# Mutations in a minibinder against holo-[acyl-carrier-protein] synthase

The starting design is a 74-residue minibinder with one strand and four helices. Its strand pairs with a strand of the target, holo-[acyl-carrier-protein] synthase from Chlamydia trachomatis serovar D, and its helices cover the adjoining sheet.

Target sequence: MFGVGIDIIEIDRIRKSYQTYGDRFLKKIFTEGERVYCFSKSNPYASLAARFAAKEAVAKALGTGIGKLLKWKEIEMCRDSRQPQVVVPEALLCSLGVKRVLLSVSHSREYATAVAIAE

Starting design: SPKISIYADPEEIKELLSKGITSEDIKSFLEKAVKALKEEGKPEYEKAIKALEKMIEDEEAREKHAENLNKGLQ

Predicted complex (target, then binder):
């Protein structure tokens, strides 16, 4: 199963979800490393939104979606400029016949976008 | 989020990666995503469609995505 996954999200949607649900929202979706890194940034919601979009795009490119086969926190975006790296369970990649997942994320003032390619 | 998946056979992906990813490839992916969402016709997709159309017109954003993806090939 090979594909391209794309996701786009309003950064403000991440901010509002955190304001409504607090840490429970963040802990469901983001690893501790991701949370610590994002909140070290001047605009943590843009960084969180980029990671949310990245996880969605990766899951779409693999054809699994986020669910039974692939959980939110099993997808981890690299925390620095070592682009383009994302960590996904190796056993899942092997079972799907995927050699690697390429990832790009970007954000504007209002939106975060991600493009993932599974090969 | 809406499901935005563009399935391609392995030979198409292999060819794409062998020549390097361009801003126009990113534009093509976005256009296919917009077309797919419009064909579903769901009103809740309207914001997503508008955001994707802004990205289609944003060459700098597309160039950055292409650059990032190509770095992963090295």
């Amino acid at each position: 199963m090979f594909g391209v996954g794309i996701d786009i999200i309003e950064i403000d949607r991440i901010r509002k979800s955190y304001q409504t649900y607090g840490d429970r929202f963040l802990k469901k979706i983001f690893t501790e490393g991701e949370r610590v890194y994002c909140f070290s940034k001047s605009n943590p919601y843009a960084s969180l939104a980029a990671r949310f979009a990245a996880k969605e795009a990766v899951a779409k490119a693999l054809g699994t979606g986020i669910g039974k086969l692939l959980k939110w926190k099993e997808i981890e975006m690299c925390r620095d400029s070592r682009q383009p790296q994302v960590v996904v369970p190796e056993a899942l990649l092997c079972s799907l016949g995927v050699k690697r997942v390429l990832l790009s994320v970007s954000h504007s003032r209002e939106y975060a976008t991600a493009v993932a390619i599974a090969e | 989020s809406p499901k935005i998946s563009i399935y391609a056979d392995p030979e198409e992906i292999k060819e794409l990666l062998s020549k390097g990813i361009t801003s126009e490839d990113i534009k093509s992916f976005l256009e296919k995503a917009v077309k797919a969402l419009k064909e579903e016709g769901k009103p809740e997709y309207e914001k997503a469609i508008k955001a994707l159309e802004k990205m289609i017109e944003d060459e700098e954003a597309r160039e950055k995505h292409a650059e990032n993806l190509n770095k992963g090939l090295q």

Binder Ile4 and Ile6 form backbone hydrogen bonds with target Ile6 and Val4, respectively. The binder's first helix lies against target Phe2, Leu102, Ile117 and Glu119, and its fourth covers the stretch from Leu102 to Ser106. All structures and outcomes here are predictions from a model, untested by experiment.

Mutations always refer to the binder, and each design is compared with its parent, the best design so far.

1. S5R with H65F is predicted to be helpful, and both are carried forward. On the strand, Arg5 keeps serine's hydrogen bond to the backbone of target Lys60 and adds packing against Met1, Lys60 and Gly63. In the fourth helix, Phe65 gives up histidine's hydrogen bonds to target Ser104 and Thr113 but covers the same patch, including Val105 and Val115. A nonpolar ring may suit this partly hydrophobic surface, although either mutation could account for the gain.

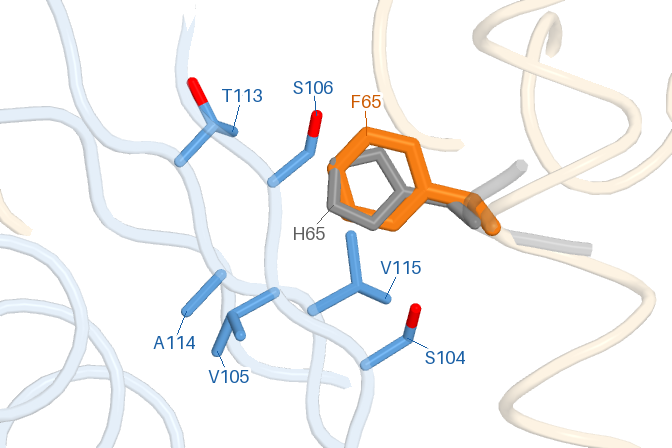
H65F is shown with the old side chain in gray, the new one in orange, and target residues including Ser104, Thr113 and Val115 in blue. Here and below, any dashes link polar atoms that lie close in one sampled model; the text goes by what most predictions agree on, which may be fewer bonds.

2. I6Y, on the strand, is a predicted loss, so the parent stays. Tyrosine preserves the backbone pairing and packing with target Val4. Elsewhere, binder Phe29 gains target Ile117, while binder Arg5 leaves target Met1. The larger ring may shift its neighbors, but no clear cause emerges.

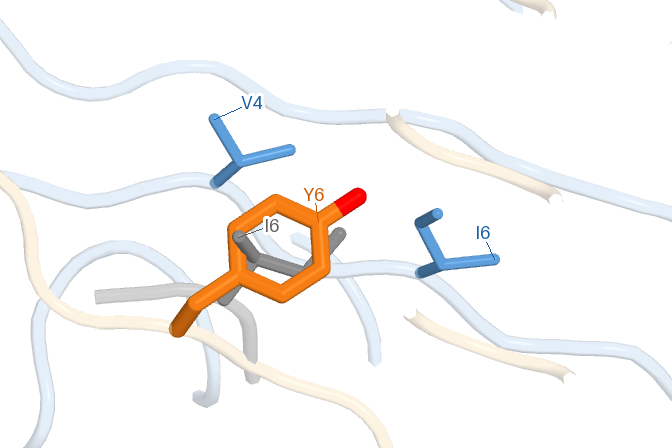
I6Y is shown beside target Val4 and Ile6.

3. L30V, in the second helix, is computed to be unfavorable and is dropped. Both side chains only graze target Ile6, so the contacts do not explain the result. Valine's lower helix propensity is one possible reason.

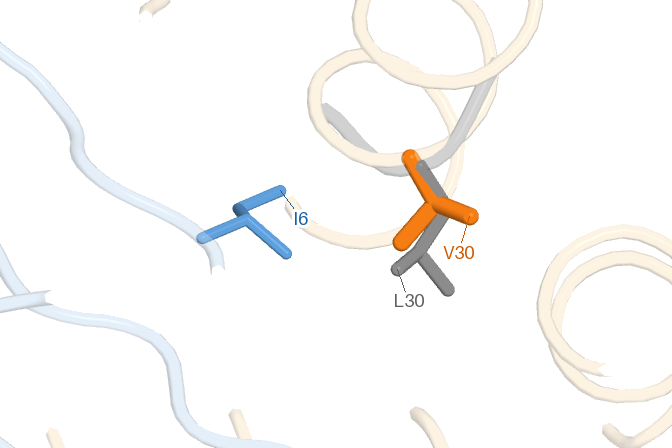
L30V is shown near target Ile6.

4. L73F, near the end of the fourth helix, brings a large predicted loss and is discarded. Phenylalanine retains leucine's contact with target Leu102 and adds packing and a backbone hydrogen bond to Arg100, while binder Arg5 loses target Met1. Despite the added contacts, the ring may be too bulky here.

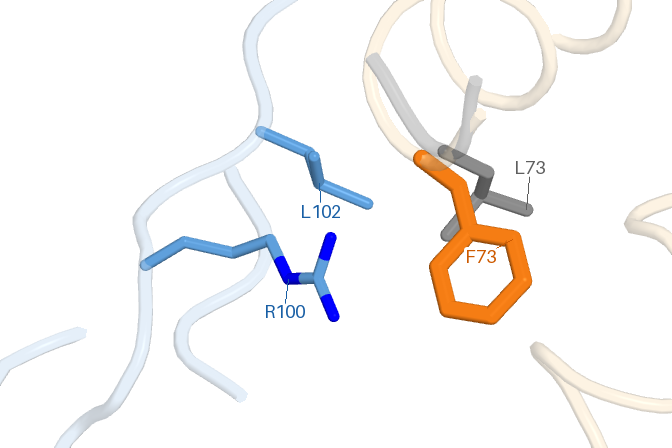
L73F appears with target Arg100 and Leu102.

5. F29M with N68M is predicted to be harmful, and neither is kept. In the second helix, Met29 rests on target Val4 as phenylalanine did. In the fourth, Met68 reaches target Pro84 but forfeits asparagine's hydrogen bond to Ser104. The cost could come from losing that bond, the rigid ring, or both.

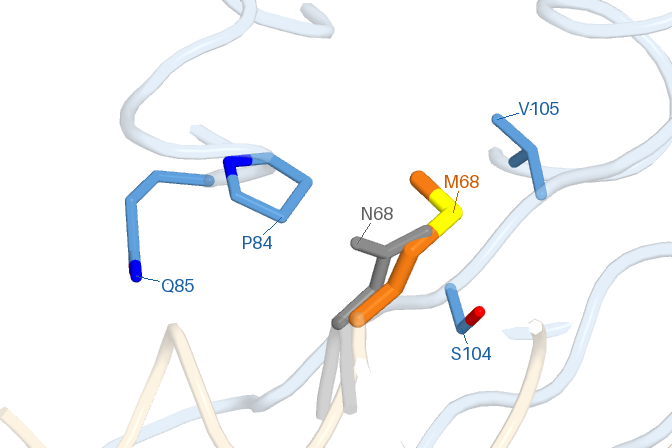
N68M appears with target Pro84, Gln85, Ser104 and Val105.

6. G72F, in the fourth helix, gives a predicted loss and is set aside. Glycine makes only glancing contact, whereas phenylalanine lies against target Pro84, Gln85, Leu102 and Leu103 and forms a backbone hydrogen bond to Arg100. Filling this space may hinder the close approach of the helix.

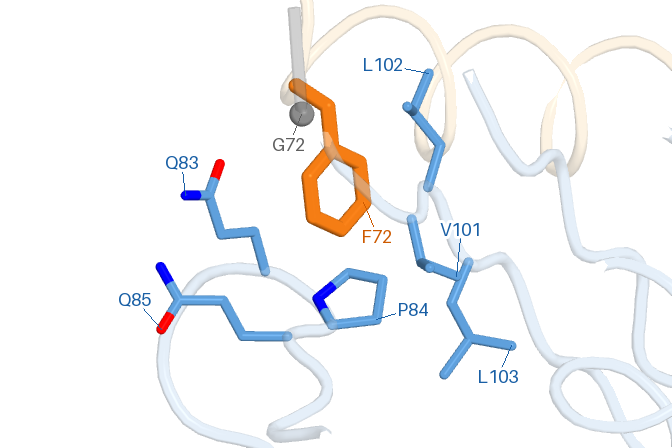
G72F is drawn among target Gln83 to Gln85 and Val101 to Leu103.

7. The pair L17S and L69I is computed to be unfavorable, leaving the parent unchanged. In the first helix, Ser17 trades leucine's packing on target Leu102 and Glu119 for a hydrogen bond to Glu119. In the fourth, Ile69 loses target Ile117. Binder Ile4 also loses its backbone pairing with target Ile6. Reduced hydrophobic cover and poorer strand pairing may both contribute.

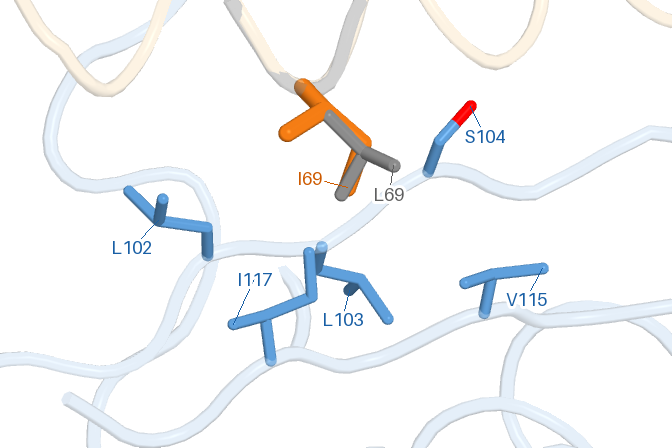
L69I is shown with target Leu102 to Ser104, Val115 and Ile117.

8. S1W with I4E is a predicted loss and is not retained. At the N-terminus, Trp1 packs against target Ile8 and Glu10, where serine made only light contact. Glu4, however, loses isoleucine's packing and backbone pairing with target Ile6, and binder Arg5 loses its hydrogen bond to target Lys60. A charge at this nonpolar site plausibly loosens the strand, though its effect is not isolated.

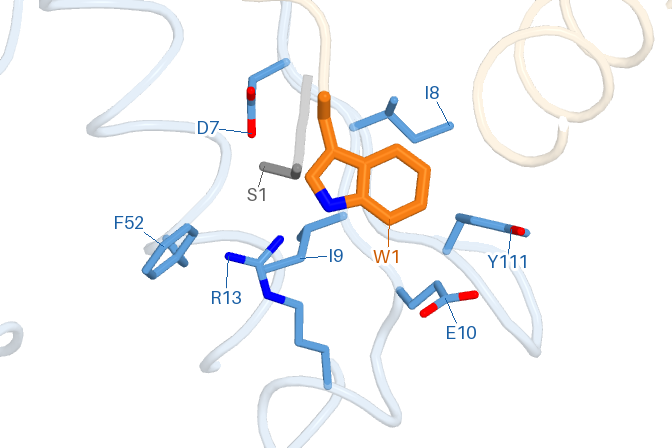
S1W is drawn with target residues including Asp7, Ile8, Ile9 and Glu10.

9. K3L with A33P is predicted to be very harmful, and both are dropped. On the strand, Leu3 contacts target Lys60 as lysine did, while Pro33 touches target Ile6 more fully than alanine. These contacts do not explain the loss. Proline lacks a backbone amide hydrogen and may disrupt the second helix, where it sits.

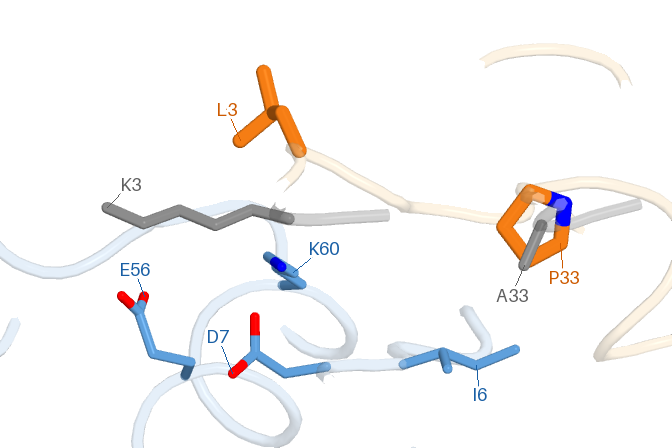
K3L and A33P appear with target Ile6, Asp7, Glu56 and Lys60.

10. K3S yields a predicted gain and becomes part of the parent. Serine keeps the contact with target Lys60 and adds Asp7, while binder Pro2 gains a backbone hydrogen bond with target Ile8. A small, uncharged polar residue beside the target's lysine may let the strands pair over a longer stretch.

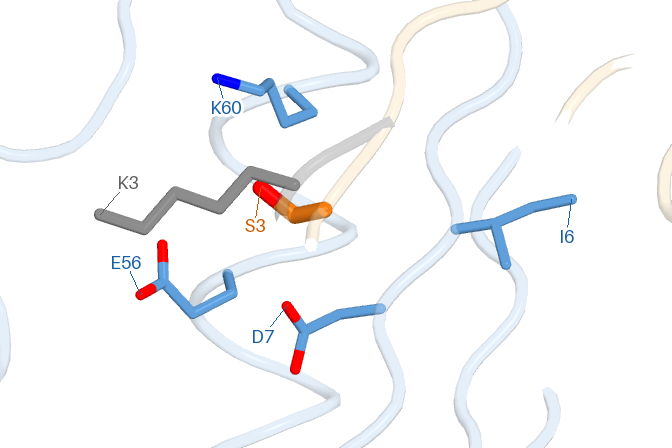
K3S appears with target Ile6, Asp7, Glu56 and Lys60.

11. F65L is predicted to be harmless but offers no gain, so Phe65 stays. Leucine still covers target Ser104 to Ser106 and adds a backbone hydrogen bond to Ser104, but no longer reaches Thr113 or Val115. Binder Asn68 loses its hydrogen bond to target Ser104. An aromatic ring thus seems dispensable at position 65.

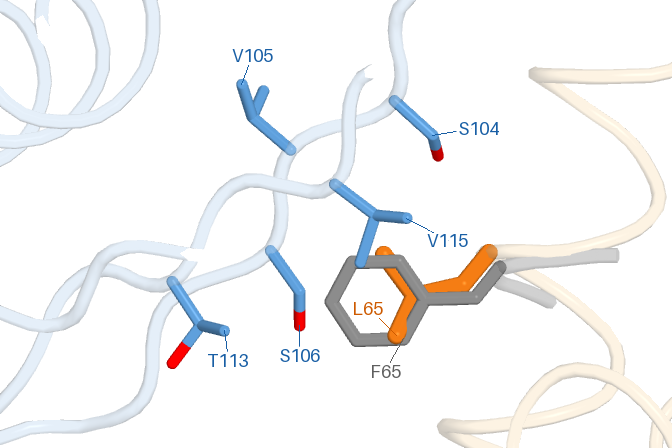
F65L is shown over target Ser104 to Ser106, Thr113 and Val115.

12. L17K with L69M is computed to be strongly unfavorable and is discarded. Lys17 forms a salt bridge with target Glu119, but loses Leu102 and brings its positive charge near Arg100. Met69 retains leucine's contacts and adds target Val115, while binder Ile13 loses target Ile117. Repulsion and lost packing may outweigh the salt bridge, although methionine could share the blame.

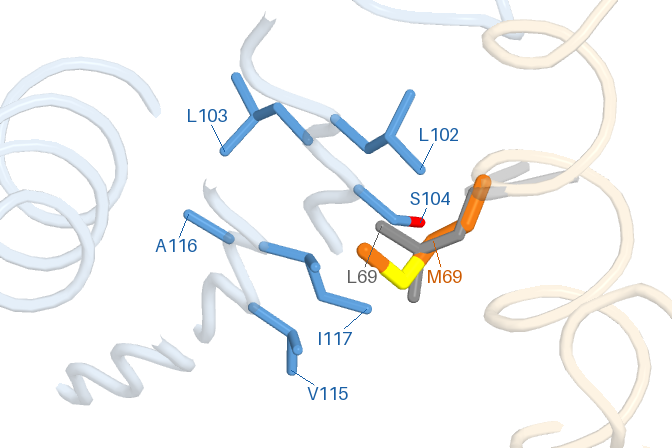
L69M is drawn with target Leu102 to Ser104 and Val115 to Ile117.

13. P2V with A8V is computed to be favorable, and both enter the parent. Val2 keeps proline's backbone pairing with target Ile8. In the loop after the strand, Val8 packs against target Val4, whereas alanine only brushed Phe2. Binder Lys14 and Phe29 gain target Phe2 and Ile117, respectively, as binder Ile13 leaves Ile117 and Glu119. Valine's strand preference and the added nonpolar contact may both help.

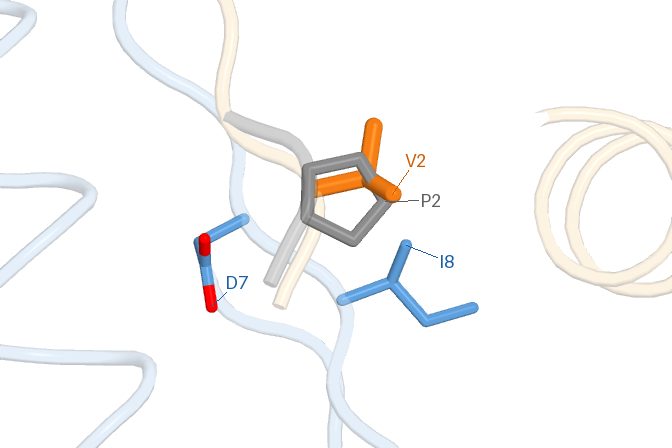
P2V is shown beside target Asp7 and Ile8.

14. I13L with M55I is predicted to be neutral, and the parent stands. In the first helix, Leu13 keeps target Phe2 and adds Ile117. In the third, Ile55 meets target Thr113 as methionine did. Binder Leu30 gains target Ile6 but binder Val8 loses target Val4, suggesting that packing is merely redistributed.

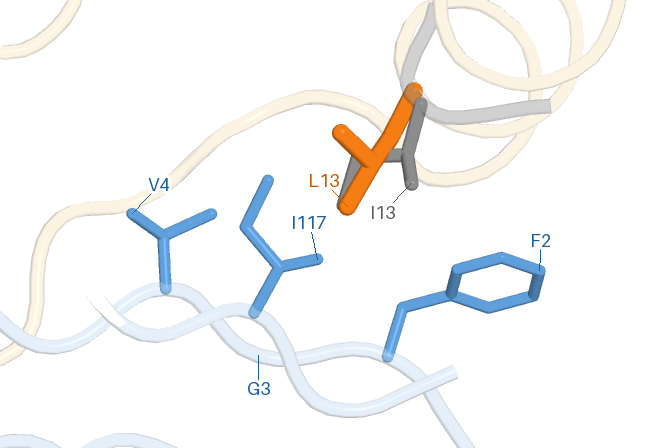
I13L appears with target Phe2, Gly3, Val4 and Ile117.

15. I6V with I13L makes little predicted difference and is not adopted. Val6 preserves the pairing with target Val4 and adds contact with target Ile6. Leu13 extends from target Phe2 to Val4 and Ile117, while binder Val8 again loses Val4. This hydrophobic cluster appears to tolerate conservative aliphatic exchanges.

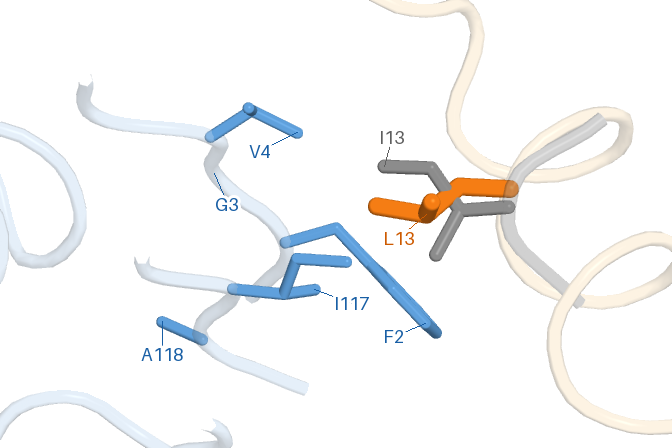
I13L is drawn with target Phe2 to Val4, Ile117 and Ala118.

16. M55I with E63K is computed to be neutral, so neither is carried forward. Ile55 maintains the contact with target Thr113. Position 63, in the fourth helix, has no persistent target contact with either charge, which may explain why the reversal is tolerated.

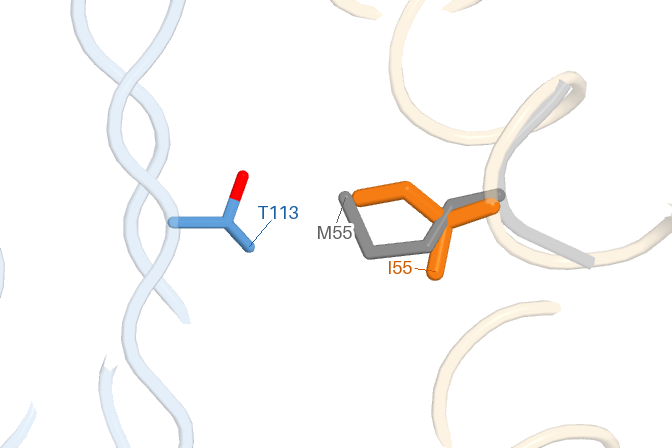
M55I is shown against target Thr113.

17. S3K with F65H, restoring two starting residues, is a predicted loss, and the parent is kept. Lys3 adds a salt bridge with target Glu56. His65 hydrogen-bonds to target Ser104 and Ser106 but loses packing on Ser106 and Thr113, and binder Val8 leaves target Val4. The new polar interactions may not repay the cost of shedding water, though the two mutations cannot be separated here.

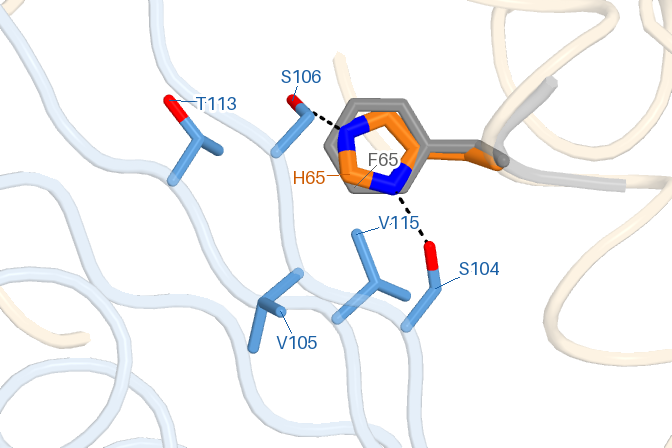
F65H appears over target Ser104 to Ser106, Thr113 and Val115.

The best design overall is design 13, which carries P2V, K3S, S5R, A8V and H65F. It represents a large predicted gain over the start, and its interface is modelled with confidence.

Final design: SVSIRIYVDPEEIKELLSKGITSEDIKSFLEKAVKALKEEGKPEYEKAIKALEKMIEDEEAREKFAENLNKGLQ

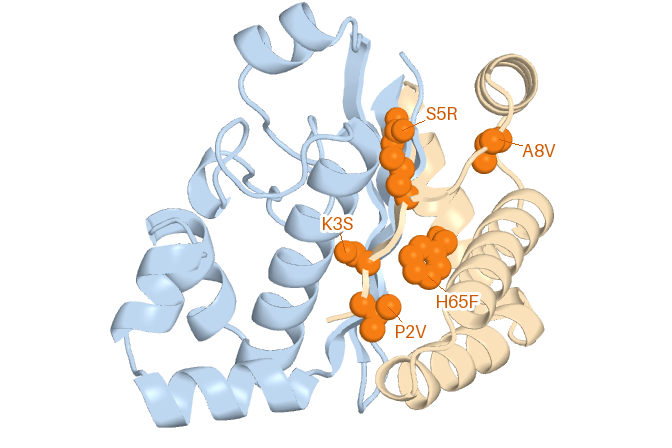
The final complex is shown with the target in pale blue, the binder in pale orange, and side chains that differ from the start as orange spheres.

The predictions favor a binder strand paired with target Val4, Ile6 and Ile8, with β-branched nonpolar residues at binder positions 2, 4 and 6 and a small serine at position 3. Binder Arg5 and Val8 add contacts, although, like Val2 and Phe65, each was introduced alongside another mutation. Over the target sheet, they favor phenylalanine or leucine at binder position 65, leucines at 17, 69 and 73, and retention of Phe29, Leu30 and Asn68.

They disfavor aromatic bulk at binder positions 6, 72 and 73. Paired mutations also caution against charge at 4 or 17 and proline in the second helix. On this target, continuous strand pairing and well-fitted nonpolar side chains appear to matter more than extra contacts or salt bridges.